# A minibinder against a bacterial ribonuclease P protein

A lone tryptophan stands out among the lysines and arginines of this site on the bacterial ribonuclease P protein component. Beside its helix lie a hydrophobic patch and a strand with an exposed backbone edge.

Target: METDGLERFPKEERISKWKEIERVLREGESLRGSFFTLFIRRAERRRFGILTKKIKGGVKRNKLRRRLREIYRKEKKWMEDGIEIVVVVGKEALEKTYWELREEFLGLLKKGGYWKGPS

Starting binder, 72 residues: QEELTEEEVEAMFFIFIFANGFYFDGDEEEEEEAKKFEAMSPEEKEALKKRFEKSEGGLEKLEAFLERIFPQ

The starting binder meets that tryptophan, target Trp18, with Phe14, Ile17, Phe24 and Phe65, and pairs a short strand with the target's backbone at Thr52. All structures and effects described here are computed at the modelled interface, not measured.

## The helices and strand around target Trp18

Step 1, F13K/L66Q, is predicted to boost binding. In the binder's first helix, Phe13 rests against target Glu22, whereas Lys13 lies against target Trp18, a pairing that can suit a lysine and an aromatic ring. Binder position 66 makes no lasting contact either way, though neither mutation is tested alone. This becomes the working design.

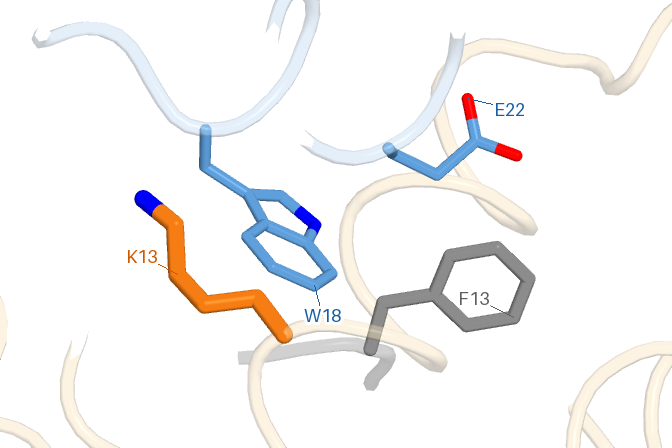
F13K beside target Trp18 and Glu22, with the old side chain gray, the new one orange and target residues blue. Each close-up shows one of several predicted models, with close polar atoms joined by dashes; the text follows the consensus of the predictions, so the two can differ.

In step 2, E3K/L4N/G26H/E30W, predicted affinity falls sharply. Beforehand, binder Leu4 touches target Glu22 and Arg26, and binder Glu30 touches target Lys17. The variant cannot be placed reliably on the target, so contacts cannot show which loop mutation is responsible. None is kept.

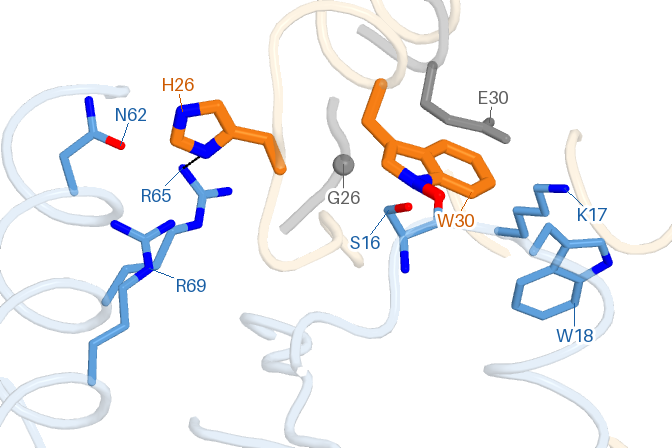
E30W and G26H near target Ser16, Lys17, Trp18, Arg65 and Arg69.

Step 3, L4I/F22K/F24L/R68I, is predicted to weaken binding greatly and is discarded. It removes the binder's Phe22 ring from target Leu51 and Lys53, along with the Arg68 side chain that hydrogen-bonds to the backbone of target Leu25 and Gly28. Either loss could matter, but no dependable complex emerges.

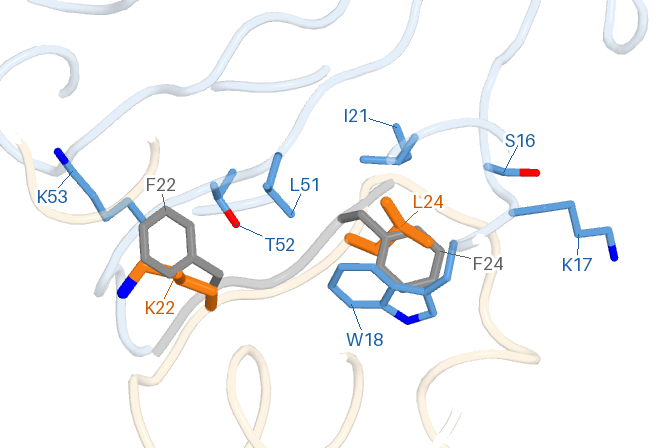
F24L and F22K with target Trp18, Ile21, Leu51 and Lys53.

With Y23E/F24V/I69V in step 4, predicted affinity rises. Binder Glu23 preserves the strand pairing with target Thr52 and adds a salt bridge to target Arg61, plausibly suiting this basic surface better than tyrosine. The smaller binder Val24 and Val69 still reach target Trp18 and Leu25, respectively, while giving up other packing. All three mutations carry forward and share the credit.

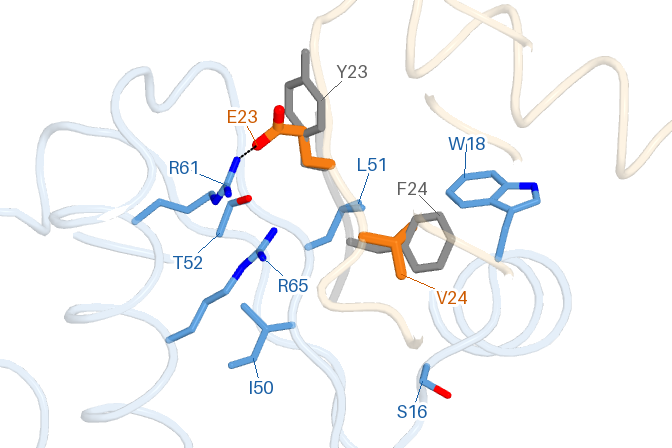
F24V and Y23E with target Trp18, Thr52, Arg61 and Arg65.

E10R, step 5, is predicted to strengthen binding and is kept. Binder Glu10 has no stable partner, but Arg10 lies along target Lys19 and Glu22 and makes a backbone hydrogen bond with target Trp18. Binder Lys13 also gains a salt bridge to target Glu22. These gains apparently outweigh the nearby positive charges and the lost bridge from binder Glu6 to target Lys19.

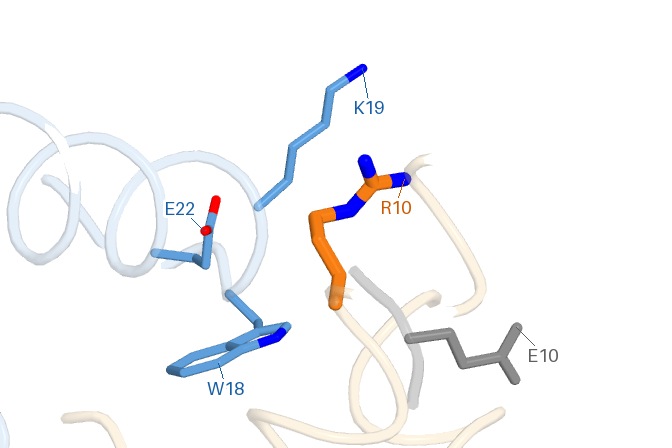
E10R with target Trp18, Lys19 and Glu22.

## The strand and its flanking contacts

Step 6, G21E, is predicted to diminish binding severely, so glycine stays. This binder loop position retains its backbone bond to target Lys54, but binder Arg10 loses its hold on target Trp18 and Lys19, and new salt bridges to target Lys17 do not compensate. Glycine may permit a turn that glutamate strains.

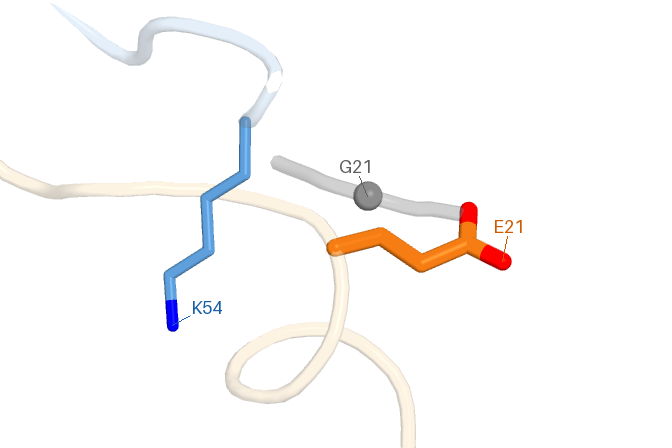
G21E next to target Lys54.

Predicted affinity also falls steeply with F65P in step 7. Binder Phe65 covers target Leu25, while the proline variant finds no reliable placement and is dropped. Proline removes the ring and probably disrupts the binder's fourth helix as well.

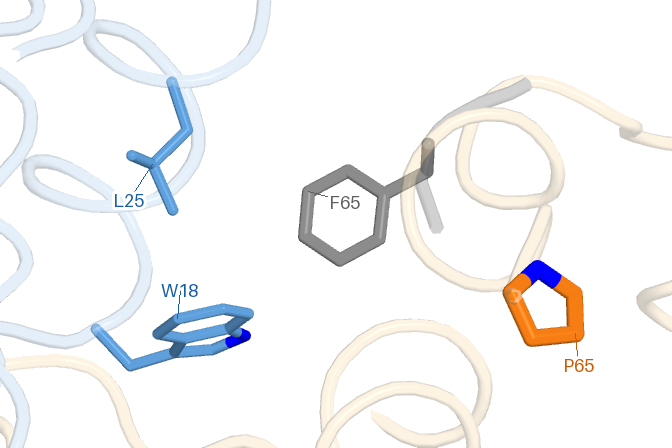
F65P laid onto the earlier design's pose, with target Trp18 and Leu25.

Step 8 combines R10W/E23I and is predicted to weaken binding greatly. Binder Trp10 holds none of the arginine's contacts. Binder Ile23 still pairs with target Thr52 but cannot form the salt bridges that glutamate now makes with target Arg61 and Arg65. Both losses may contribute, and the working design stands.

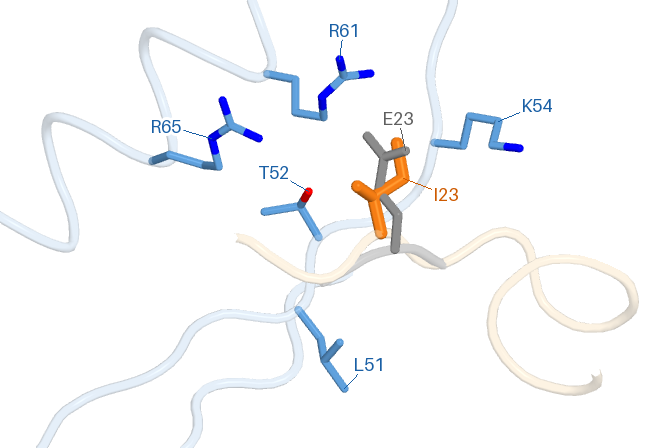
E23I with target Thr52, Lys54, Arg61 and Arg65.

## The loops and the first helix

Step 9, E31D, is predicted to boost binding and joins the working design. Either acid in this binder loop touches target Lys17 and hydrogen-bonds to the backbone of target Trp18, and binder Lys13 now regains contact with that tryptophan. The shorter side chain may hold the same bond with less flexibility, though the contacts say little.

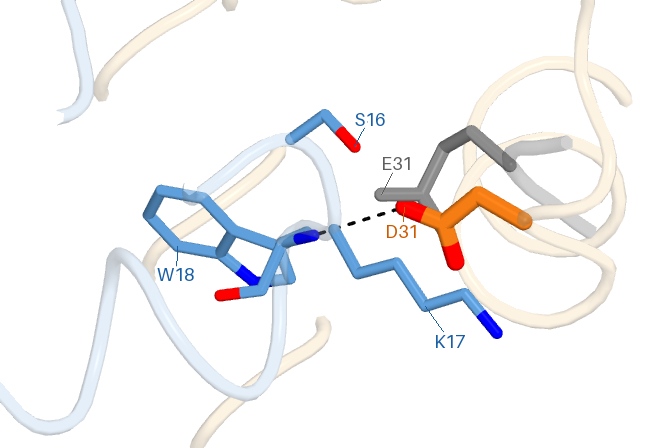
E31D with target Ser16, Lys17 and Trp18.

With I17T in step 10, predicted affinity falls a long way. Binder Ile17 spans target Trp18 and Leu51, whereas threonine only grazes the tryptophan, and binder Arg10 loses contacts too. In this sequence, a smaller, more polar residue seems to unsettle the first helix. The variant is set aside.

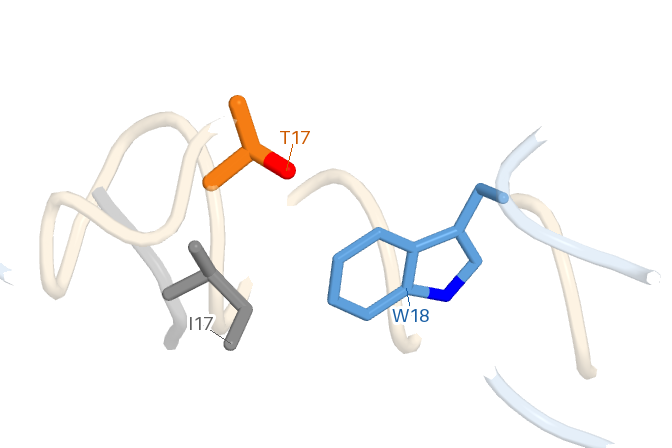
I17T near target Trp18, with the old binder laid onto the new pose.

P71G, step 11, leaves predicted affinity about unchanged and is not adopted. Glycine gives up most of binder Pro71's contact with target Arg32, suggesting that this contact contributes little.

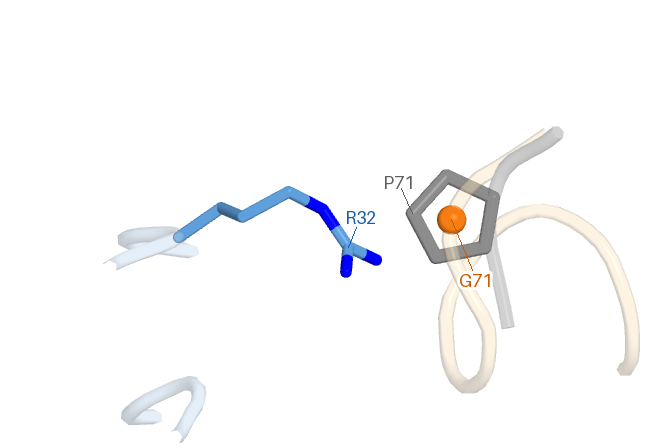
P71G beside target Arg32.

Step 12, F16L/I17T/E30N/K45I, is predicted to strengthen binding, and all four mutations are kept. This time binder Thr17 rests on target Leu51. Binder Val24 regains contacts with target Trp18 and Arg65, and binder Asp27 pairs with the backbone of target Ser16. Binder positions 16 and 45 have no persistent partner, and position 30 only brushes target Lys17. These companions may reseat the binder so that threonine fits, but their own contacts do not explain the reversal from step 10.

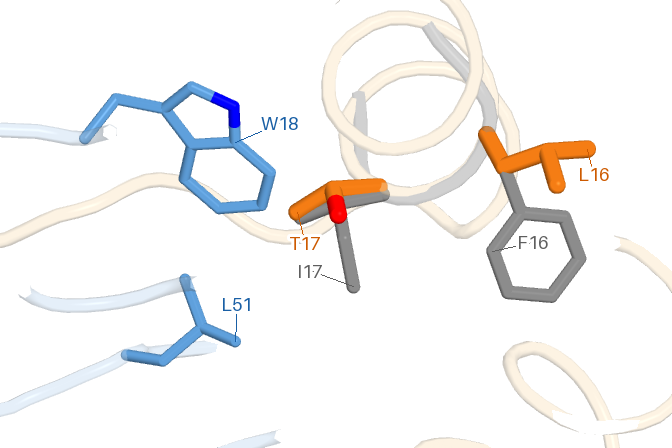
I17T and F16L with target Trp18 and Leu51.

## The hydrophobic patch

F37L/F65L/V69Q, step 13, is predicted to diminish binding drastically and is rejected. In the working design, binder Phe37 meets target Trp18, while binder Phe65 and Val69 cover target Leu25, the valine also reaching target Val88. The variant has no trustworthy pose, perhaps because it loses two rings and puts an amide against a nonpolar surface.

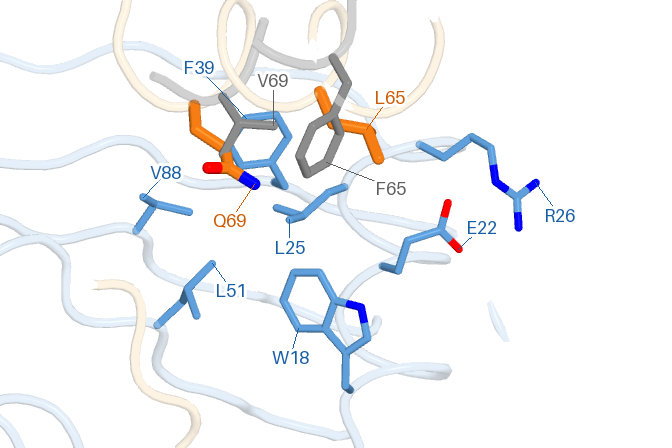
V69Q and F65L with target Trp18, Leu25, Phe39 and Val88.

In step 14, G21E/V24T/P71A, predicted affinity drops sharply. Binder Val24 nestles among target Trp18, Ile21 and Leu51, and threonine exchanges that packing for a hydrogen bond to the backbone of target Ser16. Binder Ala71 scarcely reaches target Arg32. Since G21E is damaging alone in step 6, the cost of V24T is uncertain. Nothing carries forward.

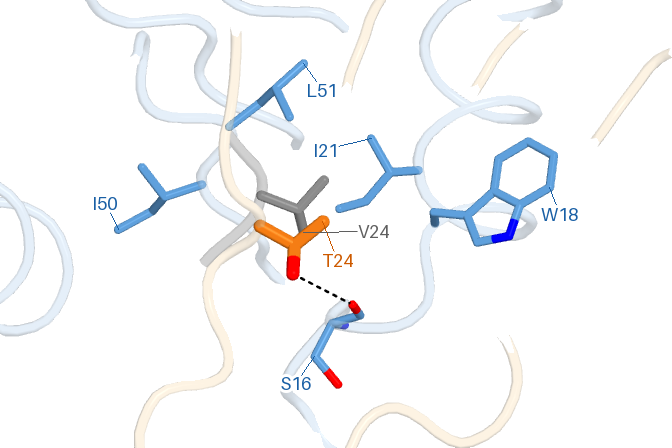
V24T with target Ser16, Trp18, Ile21 and Leu51.

Step 15, V69A/P71W, is predicted to weaken binding and is not kept. Binder Ala69 loses the valine's packing against target Leu25 and Val88, while binder Trp71 maintains contact with target Arg32. Poorer coverage of the patch is the likelier cause, although it is not isolated.

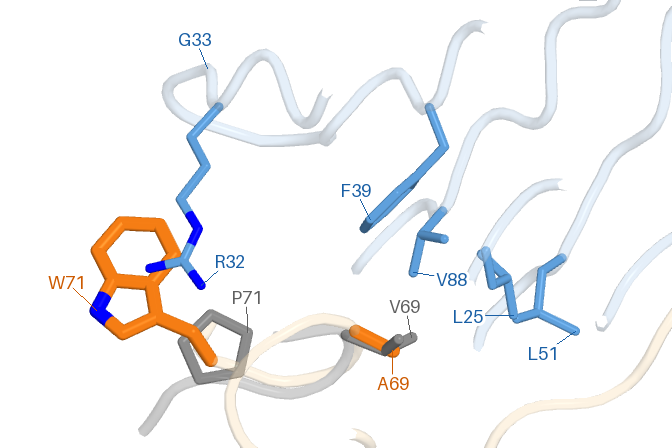
V69A and P71W with target Leu25, Arg32, Phe39 and Val88.

## The rim around target Trp18

E33A, step 16, brings a large fall in predicted affinity, so glutamate remains. Glu33, in the binder's second helix, only skims target Trp18 and Lys19, and alanine makes no lasting contact. That hardly explains the loss. Binder Glu23, Val24 and Asp27 also lose contacts, which suggests an indirect effect on how the binder sits.

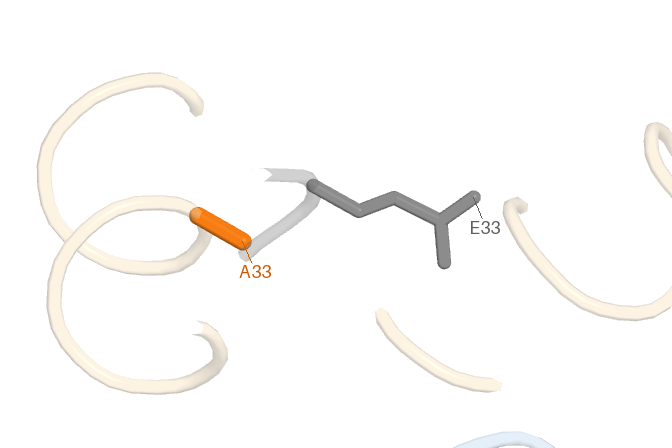
E33A with the old binder laid onto the new pose and no target residue close enough to draw.

Step 17, F14R, is predicted to leave binding much the same and is not adopted. Both binder side chains lie against target Trp18, so arginine's long chain and flat tip can apparently stand in for the ring.

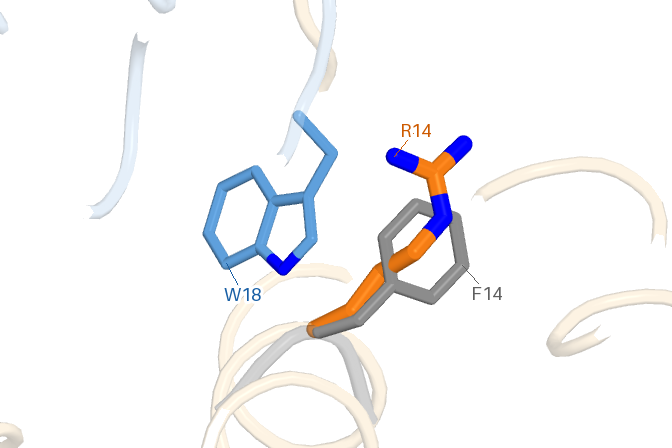
F14R against target Trp18.

## The whole interface

The best design is the one from step 12, with predicted affinity far above the start and a confidently modelled interface. It carries E10R/F13K/F16L/I17T/Y23E/F24V/E30N/E31D/K45I/L66Q/I69V.

Final binder: QEELTEEEVRAMKFILTFANGFEVDGDEENDEEAKKFEAMSPEEIEALKKRFEKSEGGLEKLEAFQERVFPQ

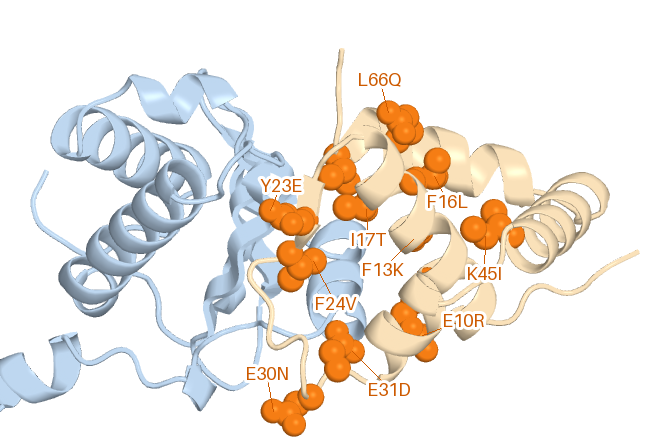
The final complex, with the target pale blue, the binder pale orange and side chains that differ from the start as orange spheres.

The predictions favor a binder whose Gly21, Glu23 and Asp25 pair with the backbone of target Lys54, Thr52 and Ile50, with the acids meeting target Arg61, Arg65 and Arg69. Around target Trp18, they favor binder Arg10 and Asp31, each supported by a single mutation, alongside Lys13, Val24 and Phe37. Binder position 14 accepts phenylalanine or arginine. On evidence mostly from combined mutations, the patch of target Leu25, Leu51 and Val88 suits nonpolar side chains at binder positions 22, 24, 65 and 69, with binder Arg68 bonding to the adjacent target backbone.

The predictions argue against glutamate at binder position 21, proline at 65 and alanine at 33, and less firmly against a tiny or polar residue at 69. Threonine at 17 is favored only together with the other mutations of step 12.